Nanobody design against an Achromobacter SWIM-type domain-containing protein

The target is a SWIM-type domain-containing protein from Achromobacter, possibly just one domain of it. The site is a mostly helical surface that mixes hydrophobic and polar side chains.

Target sequence: MANTVQITATPKPFVVFLRGLDARVARTKATGMFDDESRYMELGYSQMLAHVQGREDFSRGRDAENVPPLLADVAELASAWVDGWNAAEESIAMAECSCCYDGFGNPCPHHG

Starting nanobody: EVQLVESGGGLVQAGGSLRLSCVASGITISKYPVAWYRQPPGNERDWVATIYSDYTFYADSVKGRFTVSRDNAKNTLYLQMNSLEPEDTATYYCWDYDNEIWGQGTLVTVSS

Predicted starting complex, target first:
């Protein structure tokens, strides 16, 4: 069964409240790990999830200053979110360029 | 103009080792999530390993045998594959999460 939360016409918490939840959970899990290497990897995983959230939030029209509250108090997560947001913005600029649609994956000389 | 070019594939006997390379251009891979996927003949692409910043993540089927790493000076992602098994036979691809592009792939054949 799919776990779907839908936005309604009323102002209710939804995916917006949960933005970054998976990254925050992974960070909390890391603080309970005893093995240094496992903890280090879980922290990295949390930052990767924050990056992915930033990419998703860009596609939903959020601006770069709208860092999720669940991520905002942890500098590494907030920074990862911003990086993902910026990466999504760059990806859209490339997708809108006609030379970036050549179908062979060749780099476009007009985008840096 | 992001481009990923895989190389290093070939024929190797079971138990052997092989090192794949993925040269990136148009992005700096040190901060972005980049992954190795593989597509066995007649099957779908399966995730193999991901590097994000200095964090590495592996599919259970390759843990302890494969190592993903990066040379930032050469903007190159590596996959060191040890203790190869015939089930590792596949075309191996780089994937850039942020630009959503694949490389052309490099074929690895592991003979029994």
């Amino acid at each position: 069964m799919a776990n779907t939360v839908q936005i309604t016409a009323t102002p209710k918490p939804f995916v917006v409240f949960l933005r970054g939840l998976d990254a925050r959970v992974a960070r909390t899990k890391a603080t309970g790990m005893f093995d240094d290497e496992s903890r280090y990897m879980e922290l990295g995983y949390s930052q990767m999830l924050a990056h992915v959230q930033g990419r998703e939030d860009f596609s939903r029209g959020r601006d770069a200053e709208n860092v999720p509250p669940l991520l905002a108090d942890v500098a590494e997560l907030a920074s990862a979110w911003v990086d993902g947001w910026n990466a999504a913005e760059e990806s859209i600029a490339m997708a809108e360029c006609s030379c970036c649609y050549d179908g062979f994956g060749n780099p476009c000389p007009h985008h840096g | 103009e992001v481009q990923l070019v895989e190389s290093g594939g070939g024929l190797v006997q079971a138990g052997g080792s092989l090192r794949l390379s993925c040269v990136a251009s148009g992005i700096t891979i040190s901060k972005y999530p980049v992954a190795w996927y593989r597509q066995p003949p007649g099957n779908e692409r399966d995730w193999v390993a991901t590097i994000y910043s200095d964090y590495t993540f592996y599919a259970d089927s390759v843990k302890g045998r494969f190592t993903v790493s990066r040379d930032n000076a050469k903007n190159t992602l590596y996959l060191q594959m040890n203790s190869l098994e015939p089930e590792d036979t596949a075309t191996y691809y780089c994937w850039d999460y942020d630009n959503e592009i694949w490389g052309q792939g490099t074929l690895v054949t592991v003979s029994s």

All structures and outcomes here are computed predictions rather than measurements, and real binding may differ. Numbering is sequential along each chain and follows no antibody scheme. Target residues are marked as such, and all others belong to the binder.

The starting nanobody, our initial working design, uses all three binding loops (CDRs). In CDR1, Y32 rests on target A87 and P33 on target M48 and H51. In CDR2, Y52, Y55 and F57 cover a helix from target Y40 to H51, while D98 in CDR3 reaches target H51 and R55.

1. D98→T, in CDR3, ranks worse. The aspartate forms a salt bridge and a backbone hydrogen bond with target R55, hydrogen-bonds to target H51 and lies against target A87. With threonine, the binder cannot be placed reliably. A neutral hydroxyl is probably a poor substitute for a carboxylate beside arginine.

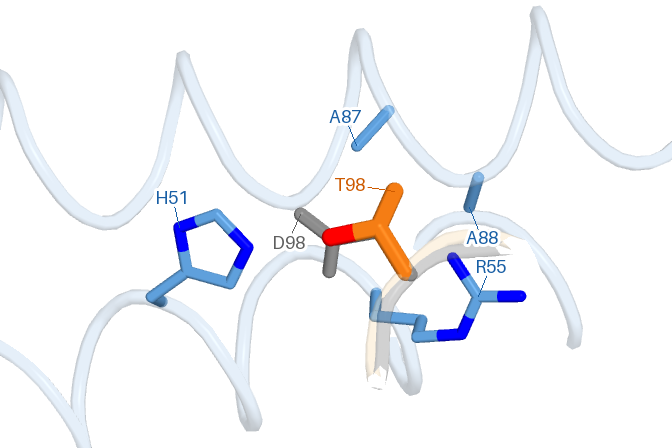
D98→T overlaid on the earlier pose near target H51, R55 and A87, with the old side chain gray, the new one orange and target residues blue. Each close-up shows one of several predicted models, with close polar atoms joined by dashes; only those that persist from model to model count as bonds in the text.

2. The CDR3 swap E100→Y also ranks worse. The glutamate only grazes target R55, and the candidate has no dependable pose, so contacts explain little. Negative charge near that arginine may help even without a close pairing.

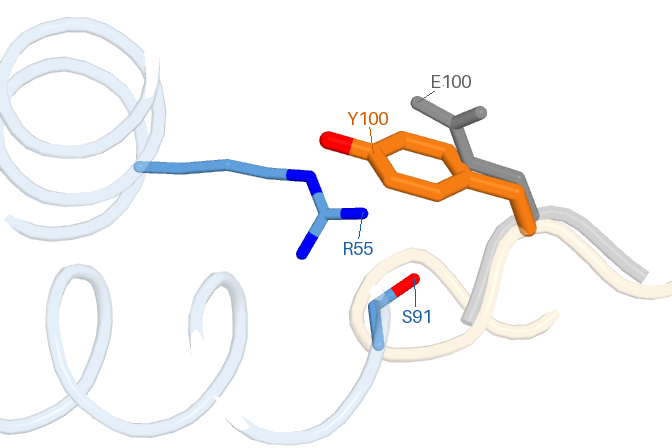
E100→Y overlaid on the earlier pose, beside target R55 and S91.

3. With P33→F in CDR1, the candidate ranks far better and becomes the working design. Proline lies against target M48 and H51, and phenylalanine keeps the methionine contact. The binder repositions, so that Y52 gains a hydrogen bond to target H51 and Y97 meets target R55. The larger ring plausibly suits the flexible, nonpolar methionine and seats the neighboring loops better.

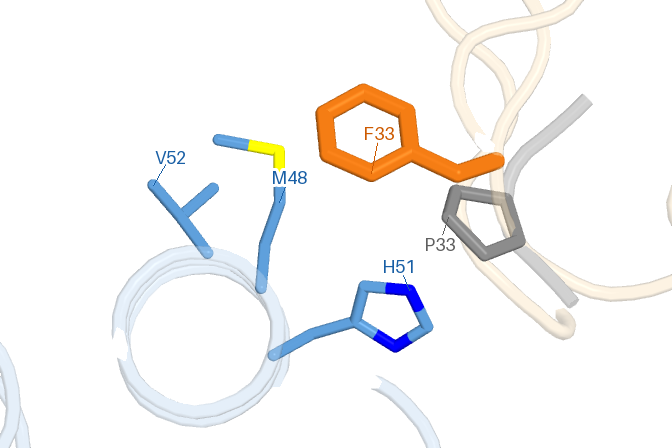
P33→F with target M48, H51 and V52.

4. Y52→R + Y97→D, in CDR2 and CDR3, ranks far worse. Y52 sits against target Q47, M48 and H51, hydrogen-bonding to the histidine, and Y97 covers target V52 and R55. No credible complex emerges once both rings become charged groups. Lost packing is a likely cause, though neither swap is isolated.

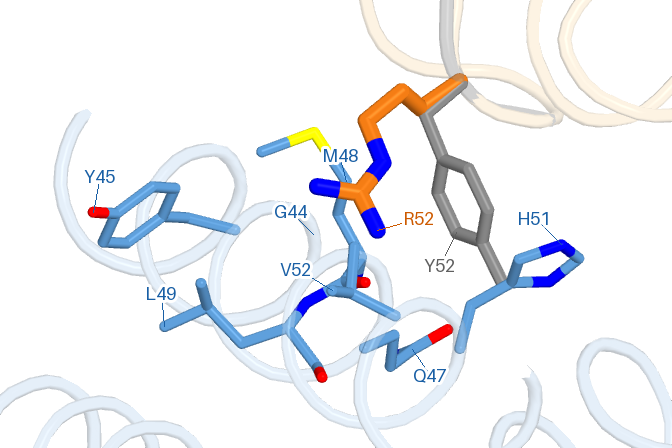
Y52→R overlaid on the earlier pose, among target Q47, M48 and H51.

5. Y97→F leaves the ranking about level and is not kept. Although the binder moves, phenylalanine touches target V52 and R55 as tyrosine does. The hydroxyl appears to add little in this setting.

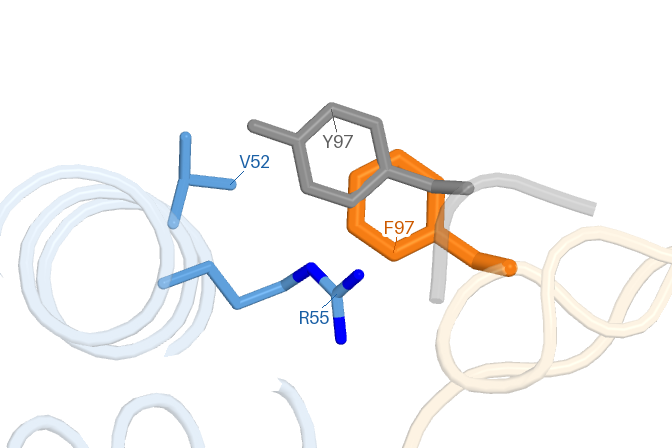
Y97→F beside target V52 and R55.

6. The CDR1 pair G26→I + Y32→Q ranks better, and both swaps carry forward. Neither residue at position 26 makes a lasting target contact here. Y32, which by now packs against target H51 and D83 and hydrogen-bonds to the latter, gives way to a glutamine that only brushes them. These contacts do not explain the gain. The accompanying change of pose may matter, and either swap could be responsible.

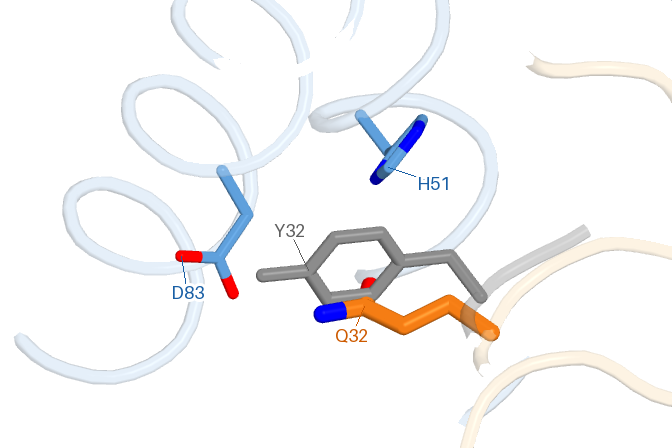
Y32→Q near target H51 and D83, with the old binder overlaid on the new pose.

7. Combining Y55→W + E100→K, in CDR2 and CDR3, gives a candidate that ranks worse. Tryptophan retains the tyrosine's contacts with target Y40 and G44 and adds target M41. E100 by now has a salt bridge to target R55, whereas lysine pairs with target E56. The binder shifts, and Y52 loses its hydrogen bonds to target H51 and the target Q47 backbone. Those polar losses may outweigh the extra packing.

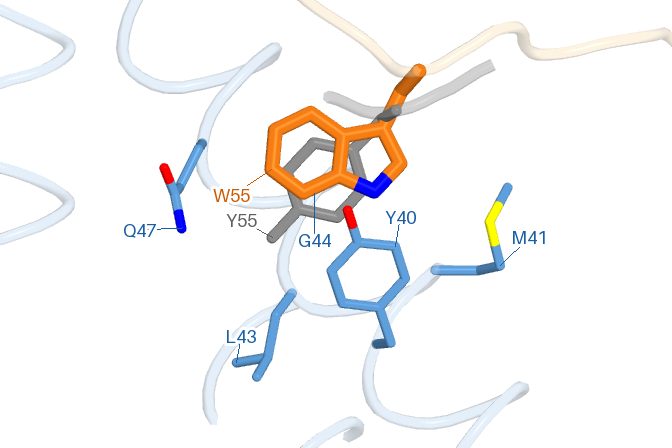
Y55→W with target Y40, M41, G44 and Q47.

8. D98→K ranks far worse. It replaces the carboxylate that engages target H51 and R55 with a long, positive side chain, and the binder's placement becomes uncertain. Together with the milder setback from threonine, this suggests that losing the negative charge is costly and reversing it more so.

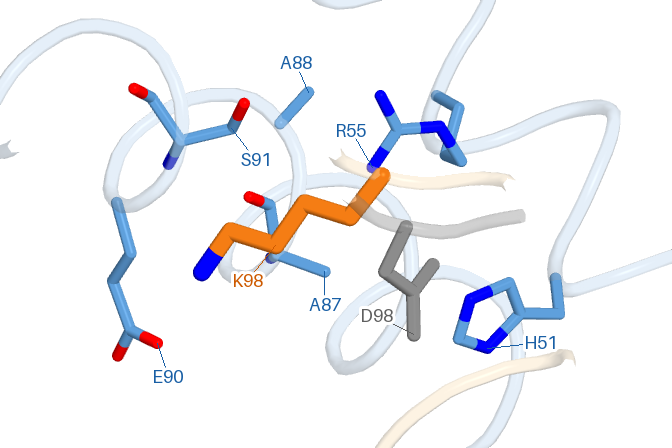
D98→K overlaid on the earlier pose, near target H51, R55 and A87.

9. The candidate carrying Y97→F + E100→K, both in CDR3, ranks worse. In an altered pose, position 97 leaves target V52 and only skims target R55. The salt bridge from position 100 to that arginine is replaced by two positive charges close together, while Y55 gains a hydrogen bond to target Q47. Repulsion is the likelier problem, since Y97→F alone makes little difference in candidate 5.

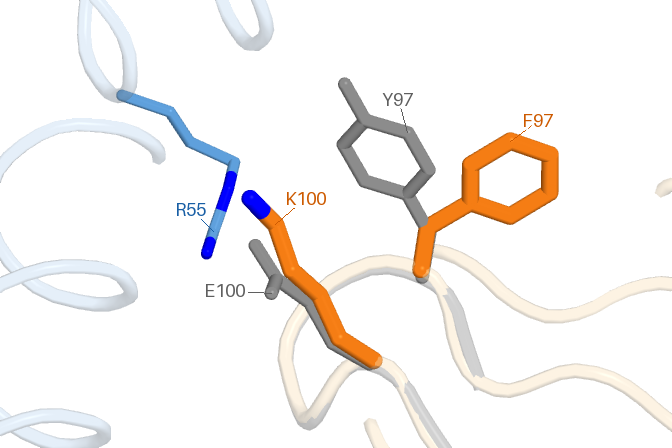
Y97→F + E100→K near target R55, with the old binder overlaid on the new pose.

10. V34→I + E100→K, in CDR1 and CDR3, ranks worse than the working design. Position 34 has no consistent target contact with either side chain. Lysine again puts like charge beside target R55 in place of a salt bridge. The binder adjusts and D98 gains packing against that arginine, apparently too little to compensate.

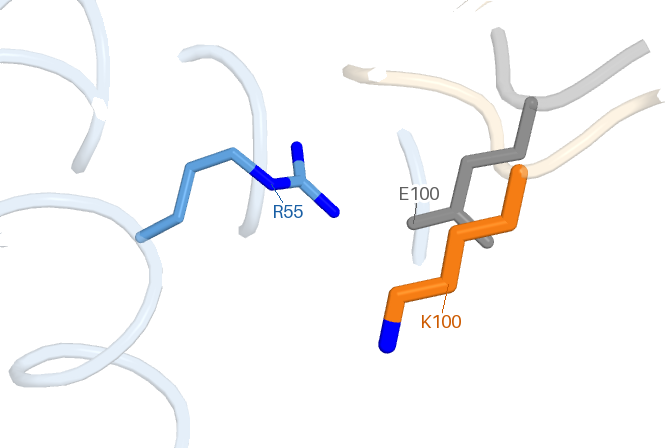
E100→K beside target R55.

11. Within CDR2, Y52→I + T56→Q ranks far worse. Y52 supplies both ring packing and hydrogen bonds to target H51 and the target Q47 backbone, while T56 scarcely reaches target M41. The candidate yields no trustworthy pose. Isoleucine has neither ring nor hydroxyl, which makes it the stronger suspect, although the glutamine may contribute.

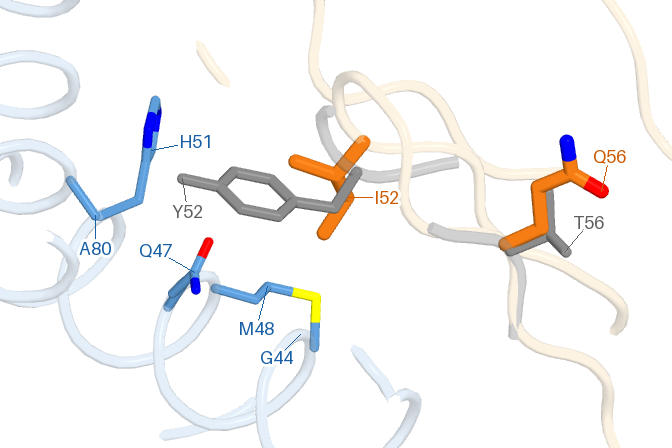
Y52→I + T56→Q overlaid on the earlier pose, with target Q47, M48 and H51.

12. Y55→W + Y97→F ranks better, and the working design takes on both swaps. Where tyrosine meets target Y40 and G44, tryptophan also spans target M41 and Q47 and hydrogen-bonds to the target Y40 backbone. Position 97 moves from target V52 and R55 to the nonpolar target I7. Having no side chain, target G44 plausibly leaves room for a broad indole to lie against the helix. The credit cannot be divided, but the result suggests that candidate 7 suffers mainly from its lysine.

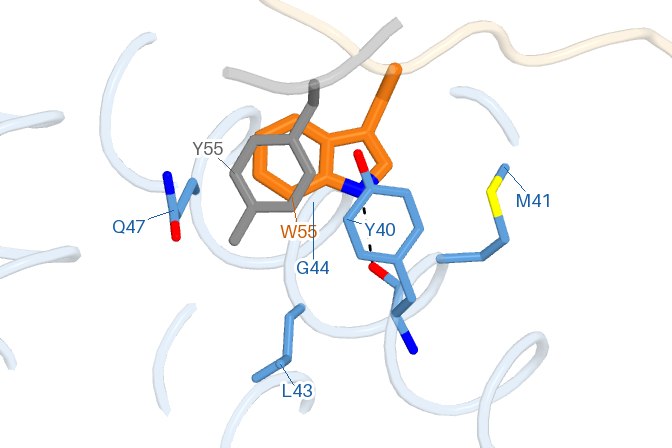
Y55→W among target Y40, M41, L43, G44 and Q47.

13. With T28→D + D54→T, in CDR1 and CDR2, the design ranks worse. Position 28 holds no stable target contact before or after. Threonine at 54 turns a glancing contact with target Y40 into a hydrogen bond, and the pose changes. The contacts leave the decline unexplained, and an added hydrogen bond evidently does not guarantee a better ranking.

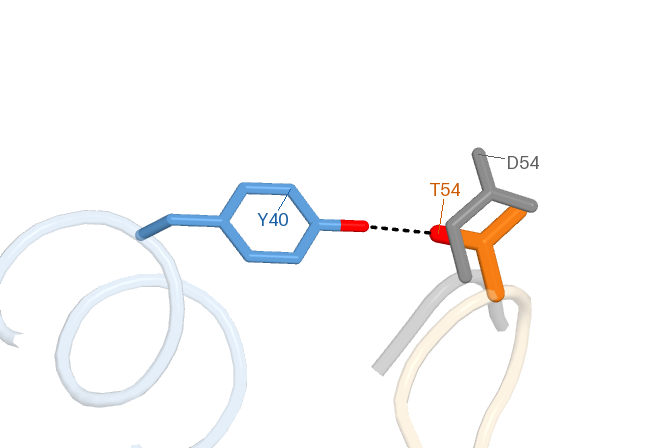
D54→T beside target Y40.

14. V34→I + E100→K, now applied to the design containing W55 and F97, again ranks worse. Position 34 still has no steady partner. E100 both packs and pairs with target R55, whereas lysine brings a like charge close to it. As the binder moves, Y52 loses its hydrogen bond to target H51, so the charge mismatch may disturb more than its own loop.

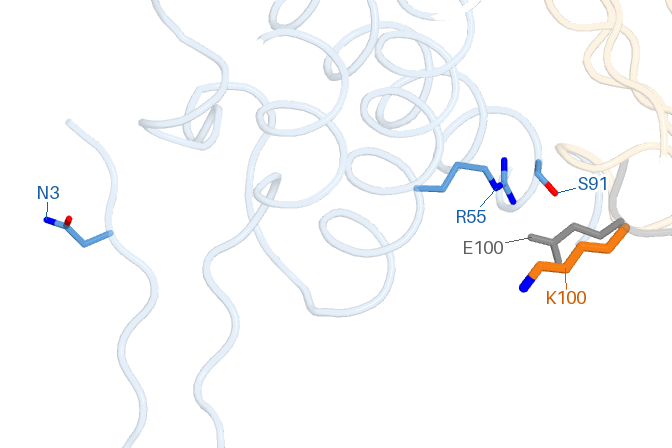
E100→K with target N3, R55 and S91.

15. The CDR2 swaps Y52→I + Y58→F rank far worse. Y58 makes no persistent target contact, while Y52 is closely engaged with target Q47, M48 and H51. The candidate cannot be positioned with confidence. Its resemblance to candidate 11, despite a different companion swap, points toward the loss of Y52.

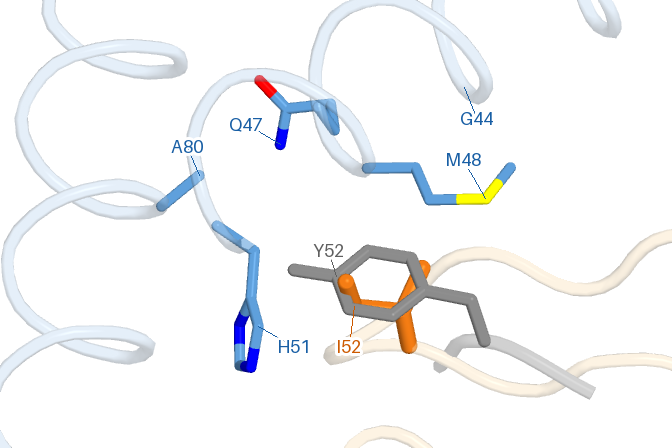
Y52→I overlaid on the earlier pose, near target G44, Q47, M48 and H51.

16. F57→L + F97→V, in CDR2 and CDR3, ranks far worse. F57 covers target M41, G44, Y45 and M48, but leucine reaches only the first of these, and valine at 97 loses target I7. In the rearranged complex, F33 no longer packs against target V52, nor E100 against target R55. T56 gains a backbone hydrogen bond with target Y40, K63 a salt bridge with target E37, and D98 packing with target H51. These gains seem unable to replace the surface that the two rings cover.

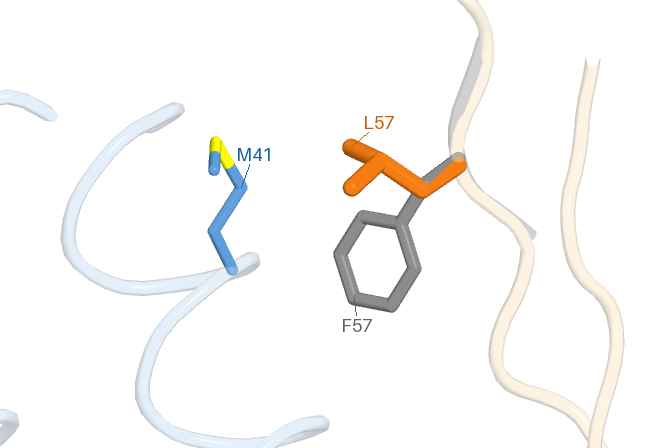
F57→L beside target M41, with the old binder overlaid on the new pose.

17. The candidate with F33→H + Y52→I, in CDR1 and CDR2, ranks far worse. In the working design, F33 lies against target M48, H51 and V52, sharing the first two with Y52. No reliable arrangement is predicted after the swaps. The more polar histidine may suit this patch poorly, but every candidate with Y52→I fares similarly, so its own effect is unknown.

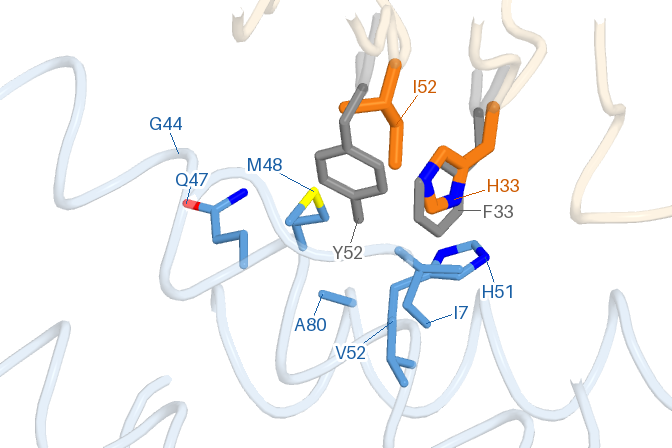
F33→H + Y52→I overlaid on the earlier pose, with target Q47, M48, H51 and V52.

The best design overall is candidate 12, which carries G26→I + Y32→Q + P33→F + Y55→W + Y97→F. It ranks far better than the start, and its interface is predicted with moderate confidence.

Final sequence: EVQLVESGGGLVQAGGSLRLSCVASIITISKQFVAWYRQPPGNERDWVATIYSDWTFYADSVKGRFTVSRDNAKNTLYLQMNSLEPEDTATYYCWDFDNEIWGQGTLVTVSS

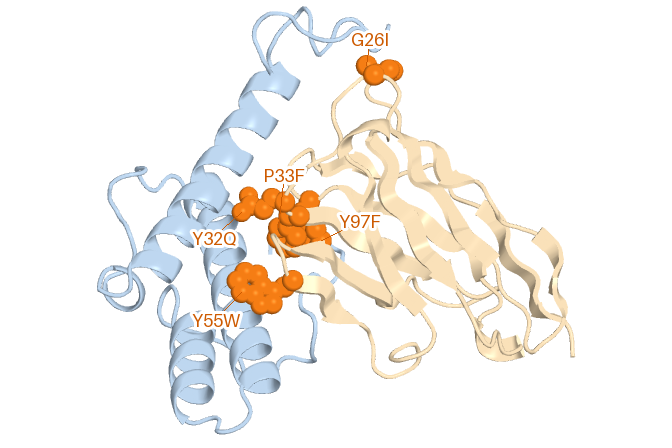
The whole final complex, with the target pale blue, the binder pale orange and side chains that differ from the start shown as orange spheres.

The predictions favor a binder that lays aromatic rings along the helix from target Y40 to V52. Phenylalanine at 33, over target M48, has the clearest support from a single swap. Paired swaps support tyrosine at 52, which both packs and hydrogen-bonds at target Q47 and H51, along with tryptophan at 55 and phenylalanine at 57 around target G44. On the target's loops, F97 meets target I7, I26 meets target G105, and framework residues Y37 and W102 meet target V5, though the separate value of these contacts is unknown.

Beside this aromatic surface, the predictions favor negative charge facing target R55, with aspartate at 98 and glutamate at 100. They disfavor neutralizing or reversing those charges, replacing Y52 with an aliphatic or charged side chain, and shrinking the rings at 57 and 97 together.